Designing a minibinder against peptide deformylase

This site on peptide deformylase posed a mixed chemical problem. Leucine, methionine and aromatic side chains lay among charged groups and exposed backbone, much of it in loops. A binder had to cover the greasy patches while leaving nearby polar atoms with either a partner or access to water.

Target sequence: MIKKICLLGDPRLYEVSKEVKQEETEQMKVLQQDLHDTMMEYRRVHHAGRAIAAPQIGVRKRVLYMNTGQPVLFINPVLEFPDMEKMEVLDDCMSFPGLRVWVERYGRCRIHYRDLDWKEYSMELEGDLAELLQHEYDHLDGILATMRARDSRSFVMTDE

Starting binder, a 93-residue helical design: RKHEIDEDLSEEEAEEIVKAAKKVWKKRRKDNKGKTEEERKRDFFNIVIAFLIASAKKKYKEEGLKLTTKELNEFMDVNEERVMALAEEALKQ

In silico complex, binder last:
Amino acid sequence: MIKKICLLGDPRLYEVSKEVKQEETEQMKVLQQDLHDTMMEYRRVHHAGRAIAAPQIGVRKRVLYMNTGQPVLFINPVLEFPDMEKMEVLDDCMSFPGLRVWVERYGRCRIHYRDLDWKEYSMELEGDLAELLQHEYDHLDGILATMRARDSRSFVMTDE
Amino acid sequence: RKHEIDEDLSEEEAEEIVKAAKKVWKKRRKDNKGKTEEERKRDFFNIVIAFLIASAKKKYKEEGLKLTTKELNEFMDVNEERVMALAEEALKQ
């Protein structure tokens, strides 16, 4: 089902999401469909949107959904950073349409996660995808990219 | 001037922003394990800034006006210092 996306100023975006328990995996199938439908509708309208976090649709579970050609569900993800090298990026988000923010992200990360069968996986990510998953992971801790800005001059309104 | 917005927040509006941000920030304190007091204060100030930006977006949308980067910077130039002073006072309580 297509769900309403929580927007900047909604206090729910700043809450910490809870881990998924193994016995909840059937409920996570419904959540995956909701995340997929919501992100794909956003992509249809805005021609953007490669990932979405469960708290962005008001669900306080540690779940991310990514689709860059193949769907990937990340249950209880954990990020690791193999080095301290950072890049400055102009970040955007479905939760603040029309606004971008200059932030620093690690250039590389490793994500550990479970799928719907409770099997464990890891991915090595760099560049654009590393940025993407760091952004989505932050939502699980109630962190928006606006919170990573250096100052009020880090914000850029998009063309409207 | 029907296309201009009075960017100066009332004292009440500024206090409501800080109060709302503090409420959100308090809910997070148990989940900020390992953070220093200074890091927690920075988190609070960043939430205040986010709510200030959301207020600007709401004001401009309600008037049917475009919020550009220039307008956002002017809004922040007018309001940020006072709102951040209120935020700092709120932390002393």

All structures and outcomes here were computed, with binding judged from predicted interfaces and never measured. Each candidate was made from the best design so far, called the reference, and compared with it. Swaps always refer to binder residues.

1. E15->Q + R28->M. In helix 1, E15 had no steady contact, while R28 lay against target Y14 and hydrogen-bonded to the backbone of target Y14, D141 and G142. The candidate outperformed the start by a wide margin in silico and became the reference. M28 gave up those bonds but packed on target Y14 and M147, and Q15 stayed off the interface. Binder D31 also gained a salt bridge to target R60. Nonpolar cover may have suited this patch better than a charge that was costly to bury, though neither swap was tested alone.

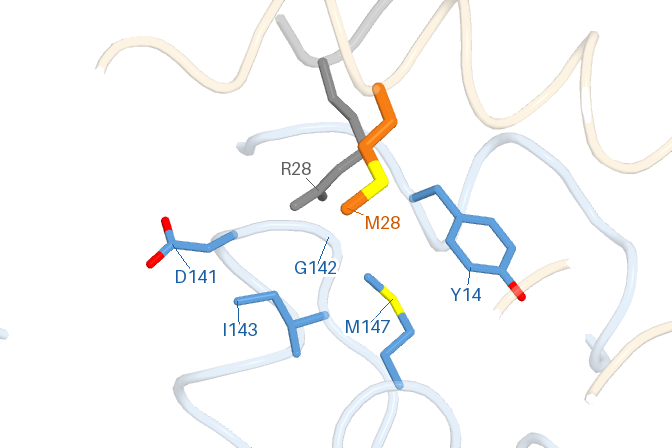
R28->M near target Y14, D141, G142, I143 and M147, with the old side chain gray, the new one orange and target residues blue. Throughout, dashed lines are the polar contacts of just the one model drawn; the text counts only contacts that most of the models share.

2. N32->L + N46->A. N32 in helix 1 only grazed target V16 and D141, while N46 in helix 2 packed on target M147 and hydrogen-bonded to its backbone. In silico the candidate was level with the reference, which stayed. A46 still touched target M147 and L32 made no steady contact. The asparagine's hydrogen bond appeared dispensable here.

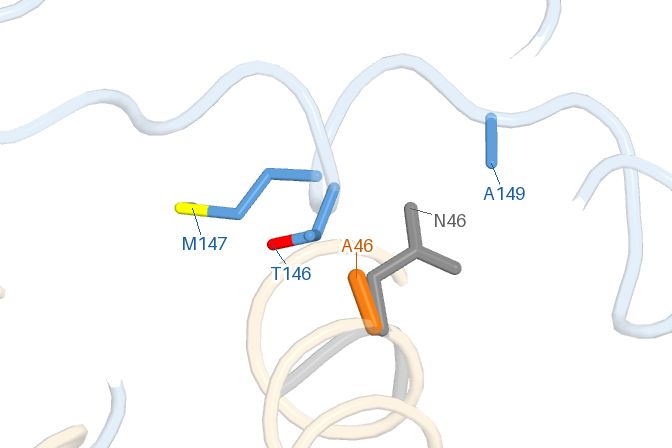
N46->A beside target T146, M147 and A149.

3. N46->A + Y60->F. The swap at the target M147 contact was repeated, this time with one at Y60, a helix 2 residue off the interface. This pair underperformed in silico. A46 again packed on target M147 and F60 made no steady contact, but binder A50 lost target L8 and T146. Since N46->A had just been tolerated, the missing tyrosine hydroxyl may have mattered indirectly, though the contacts did not show how.

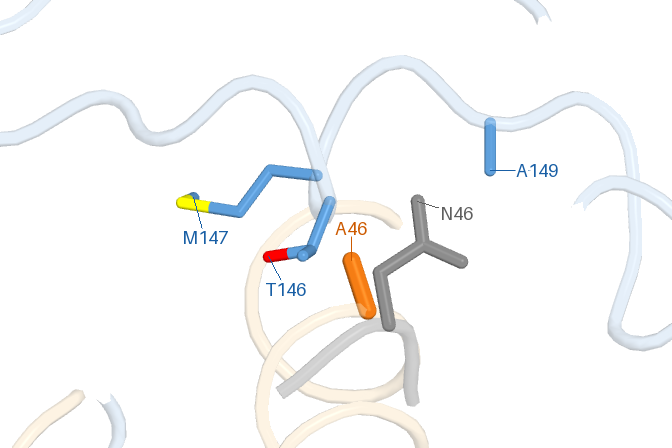
N46->A with target T146, M147 and A149.

4. M76->S + E80->Q. Both helix 3 residues met target S152, M76 by packing and E80 through a hydrogen bond. The candidate underperformed severely in silico, and no reliable binding mode emerged. Removing nonpolar bulk and a negative charge together, next to target R153, may have left this helix poorly anchored.

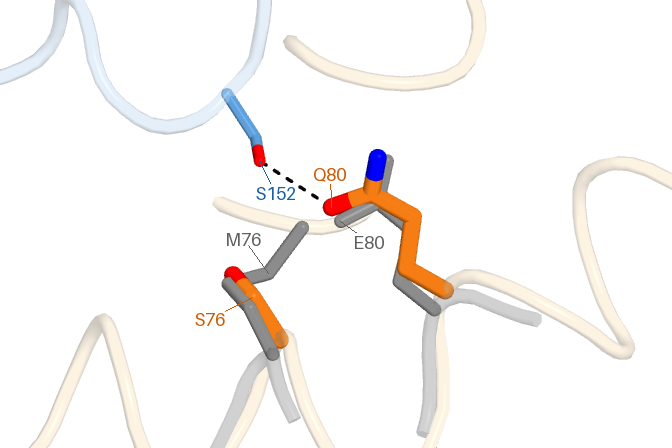
M76->S + E80->Q near target S152.

5. V24->A + D77->Y. V24 in helix 1 rested on target P11 and Y14, and D77 in helix 3 formed a salt bridge with target R153. The result underperformed the reference in silico. A24 kept both neighbours, whereas Y77 found no steady partner. The lost charge pair was the more visible explanation, although alanine also offered less packing surface.

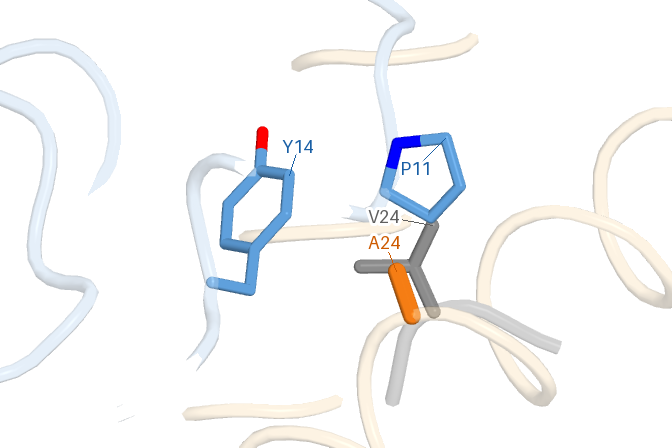
V24->A against target P11 and Y14.

6. V24->M + T68->I + E80->L. V24 touched target P11 and Y14, loop residue T68 brushed target M157, and E80 hydrogen-bonded to target S152. In silico the candidate underperformed badly and could not be placed on the target with confidence. Methionine may have crowded position 24, and leucine could not supply the glutamate's hydrogen bond, but the effects were not separable.

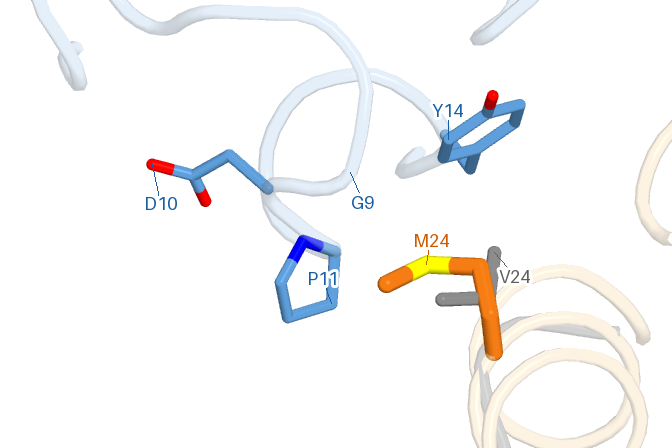
V24->M near target G9, D10, P11 and Y14, with the variant laid onto the earlier design's pose.

7. A50->T + L67->F. A50 in helix 2 packed on target L8 and T146, and loop residue L67 on target M157. The candidate roughly tied with the reference in silico and was not kept. T50 added target F155 to its neighbours, and F67 stayed on target M157. However, binder I53 lost target L99 and binder K66 lost its salt bridge to target D159, so gains and losses may have cancelled.

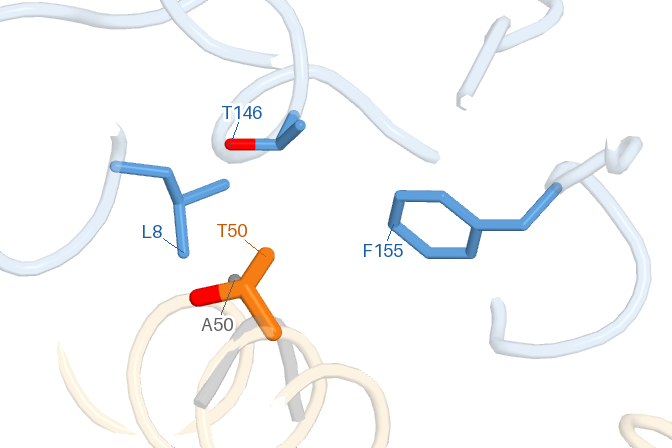
A50->T among target L8, T146 and F155.

8. D43->S + D77->A + E80->T. D43 in helix 2 touched target M147, D77 paired with target R153, and E80 bonded to target S152. Removing these acids gave a candidate that underperformed heavily in silico, with no dependable model of the complex. Helix 3 had lost both carboxylates near the target arginine, a plausible cause, though D43->S could have contributed.

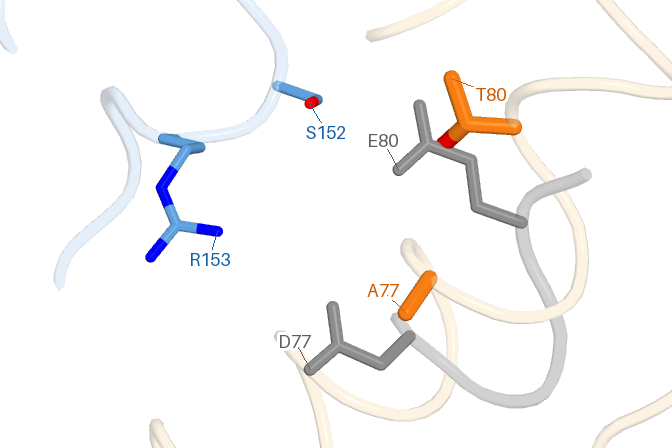
D77->A + E80->T near target S152 and R153.

9. I53->Y + K66->L. I53 in helix 2 packed on target L99 and F155, while loop residue K66 formed a salt bridge with target D159. The candidate underperformed by a large margin in silico. Y53 reached target L8, L99 and M157 but left F155, and L66 made no steady contact. The ring may have fitted this nonpolar patch poorly, with the broken salt bridge a possible further cost.

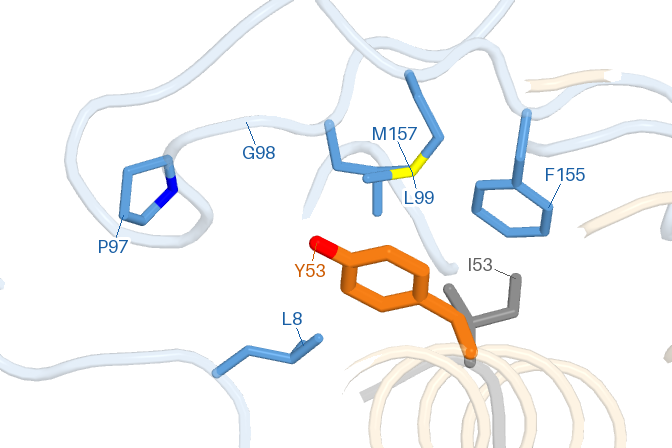
I53->Y among target L8, P97, G98, L99, F155 and M157.

10. I47->V + K57->Y + D77->Q. In helix 2, I47 touched target Y14, and K57 packed on target M157 while hydrogen-bonding to the target P97 backbone. D77 paired with target R153. In silico, this combination greatly underperformed. V47 kept its contact, and Y57 kept the lysine's partners while adding a bond to the target L99 backbone. Q77 had no steady partner, and binder D31 lost target R60. The added hydrogen bond apparently could not offset the lost salt bridges.

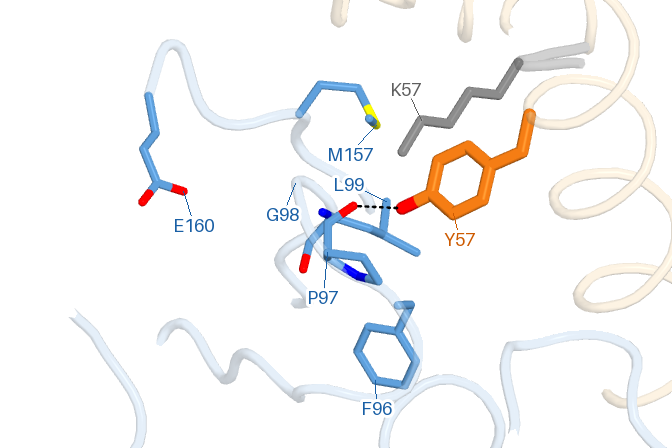
K57->Y near target F96, P97, G98, L99, M157 and E160.

11. M28->R + N46->A + M76->L. M28 packed on target Y14 and M147, N46 bonded to the target M147 backbone, and M76 touched target S152. The candidate underperformed in silico. R28 recovered its backbone hydrogen bonds but lacked the methionine's packing, and A46 kept only its packing on target M147. L76 touched target S152 and R153, and binder E80 gained a salt bridge to that arginine. The result fitted a preference for methionine at 28 without isolating it.

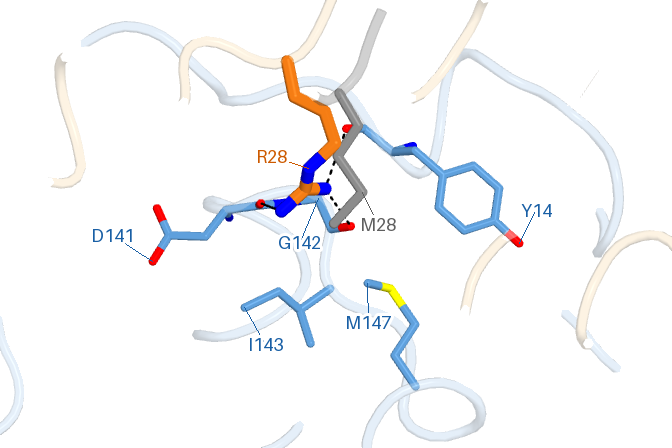
M28->R near target Y14, D141, G142, I143 and M147.

12. I53->V + K57->M + A90->K. I53 lay on target L99 and F155, K57 met target M157 and the target P97 backbone, and A90 in helix 3 was off the interface. This candidate outperformed the reference in silico and replaced it, carrying all three swaps forward. V53 kept both partners, M57 packed on target L99 and M157, and K90 made no steady contact. As at position 28, trading a charged hydrogen-bond donor for a flexible nonpolar chain plausibly suited a greasy surface, though the credit could not be divided.

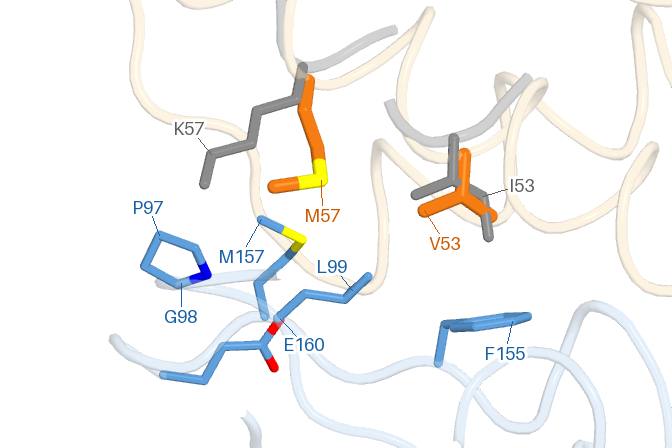
I53->V + K57->M near target P97, G98, L99, F155, M157 and E160.

13. V24->Y + T68->Y + T69->Y. V24 sat on target P11 and Y14, and T68 lightly touched target M157 and E160. T69, early in helix 3, hydrogen-bonded to target E160 and the target M157 backbone. The tyrosine candidate underperformed drastically in silico, yielding no trustworthy pose. Large rings probably fitted poorly where compact side chains had approached the target closely.

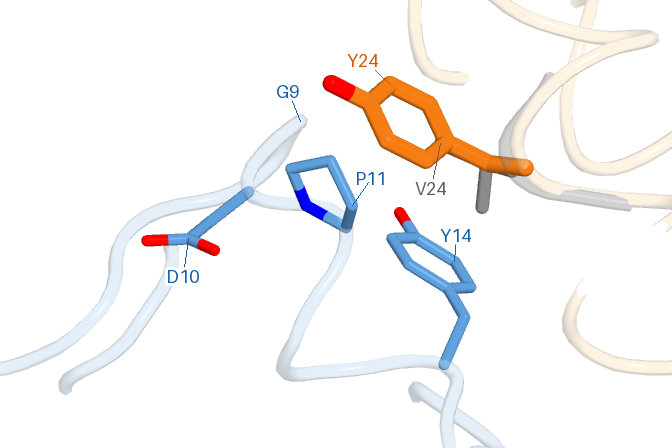
V24->Y near target G9, D10, P11 and Y14, with the variant laid onto the earlier design's pose.

14. F51->N + T69->E. F51 in helix 2 packed on target G9, and T69 made its hydrogen bonds to target M157 and E160. In silico the pair underperformed sharply. N51 only skimmed target Y14, while E69 touched target M157 without any of those bonds. Binder M28 and D43 also lost target M147. Glutamate could not donate as the hydroxyl had and may have been repelled by target E160, while losing the phenyl ring likely reduced burial.

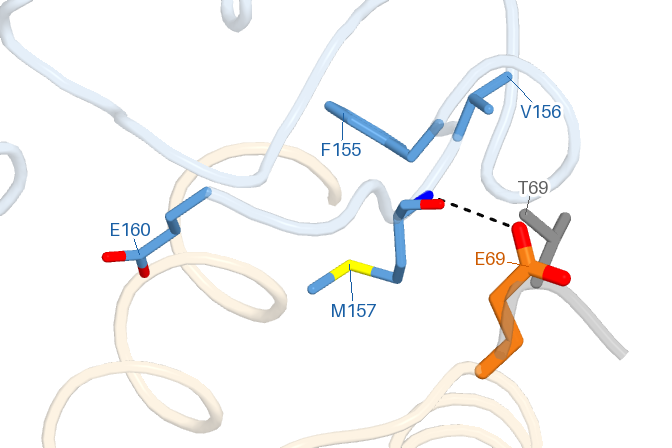
T69->E beside target F155, V156, M157 and E160.

15. A50->S + M76->L. A50 packed on target T146, and M76 on target S152. Together the swaps outperformed the reference in silico, and both were carried forward. S50 hydrogen-bonded to target T146 and packed on target M147. L76 lay against target R153, which again gained a salt bridge from binder E80. Serine seemed to supply a bond that threonine had not made in candidate 7, and leucine may have helped position the arginine. M76->L had also been in the underperforming candidate 11, so its own benefit remained uncertain.

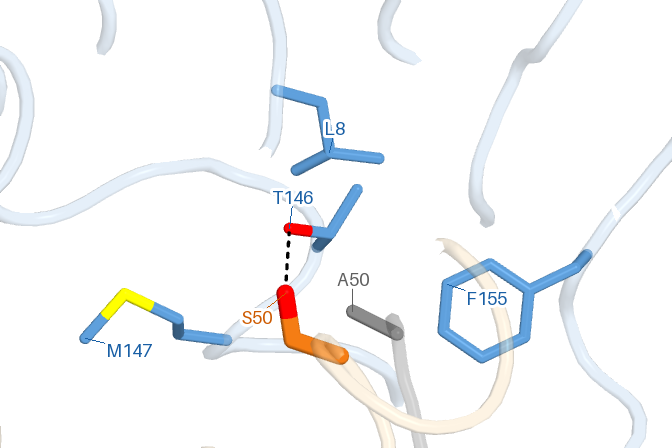
A50->S among target L8, T146, M147 and F155.

16. R29->K + N32->L. Neither helix 1 residue had a steady contact with the target. The candidate performed about the same in silico, leaving the reference in place. K29 and L32 likewise stayed off the interface, consistent with these positions mattering little to predicted binding.

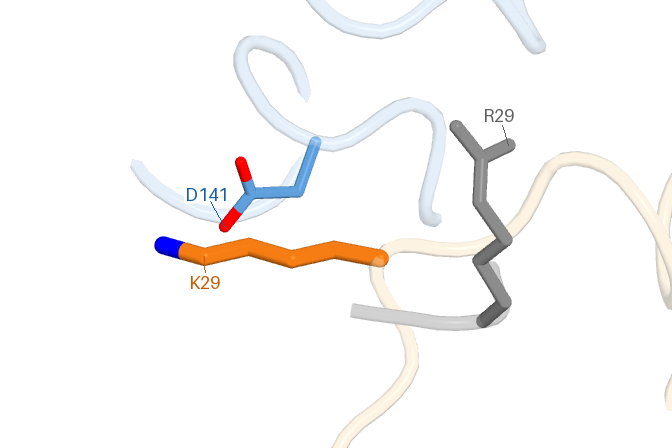
R29->K near target D141, with the old binder laid onto the new pose.

17. I47->L + L76->I. I47 packed on target M147, and L76 on target R153. Exchanging the isomers produced a candidate that underperformed in silico. L47 touched target Y14 and M147, and I76 stayed on target R153, but binder S50 lost its packing on target M147. Altered branching may have disturbed the fit, though the contacts explained little.

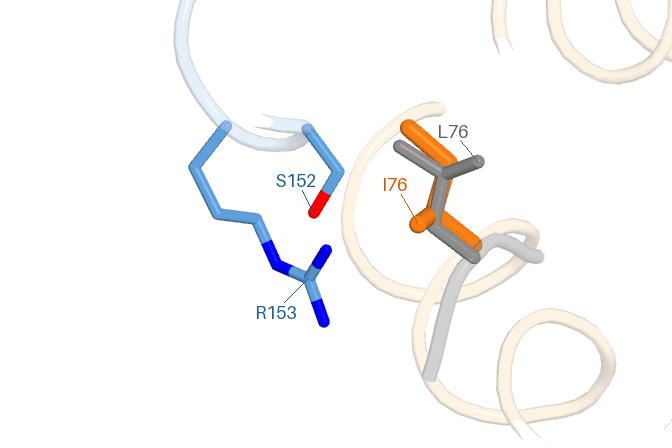
L76->I beside target S152 and R153.

Candidate 15 was the best design overall. It outperformed the start by a wide margin in silico, with a confidently predicted interface, and carried E15->Q + R28->M + A50->S + I53->V + K57->M + M76->L + A90->K.

Final sequence: RKHEIDEDLSEEEAQEIVKAAKKVWKKMRKDNKGKTEEERKRDFFNIVISFLVASAMKKYKEEGLKLTTKELNEFLDVNEERVMALAEEKLKQ

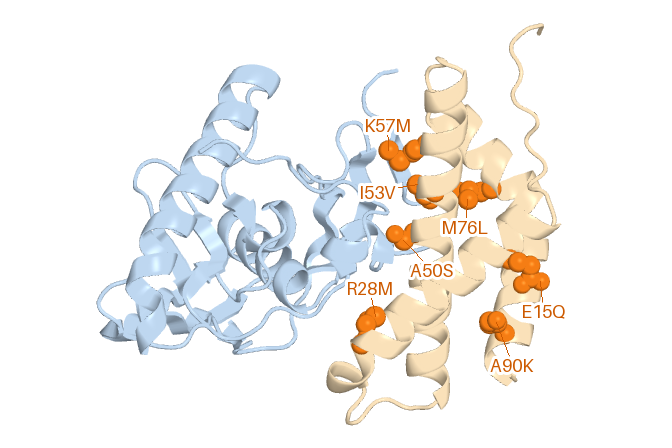
The whole final complex, with the target pale blue, the binder pale orange and side chains that differ from the start as orange spheres.

The predictions favored nonpolar side chains of moderate size over the target's greasy patches, although swaps always came in groups and single-position preferences remained inferences. Methionine suited binder position 28, which finally rested on target I143, while binder V24 and F51 covered target Y14 and binder I47 met target M147. Binder V53 and M57 covered target L99, F155 and M157, supported by binder I49, L67 and L72.

The favored polar contacts were a small hydroxyl at binder position 50 for target T146, and threonine at 69 for target E160 and the target M157 backbone. Around target S152 and R153, the models preferred binder acids at 77 and 80, with leucine at 76.

The changes to avoid, by these predictions, were removing either of those acids, replacing binder T69, putting bulky side chains at 24 or 53, and making 51 small and polar. Hydrogen bonds from long side chains at 28 or 57 appeared less useful to this target than close nonpolar packing.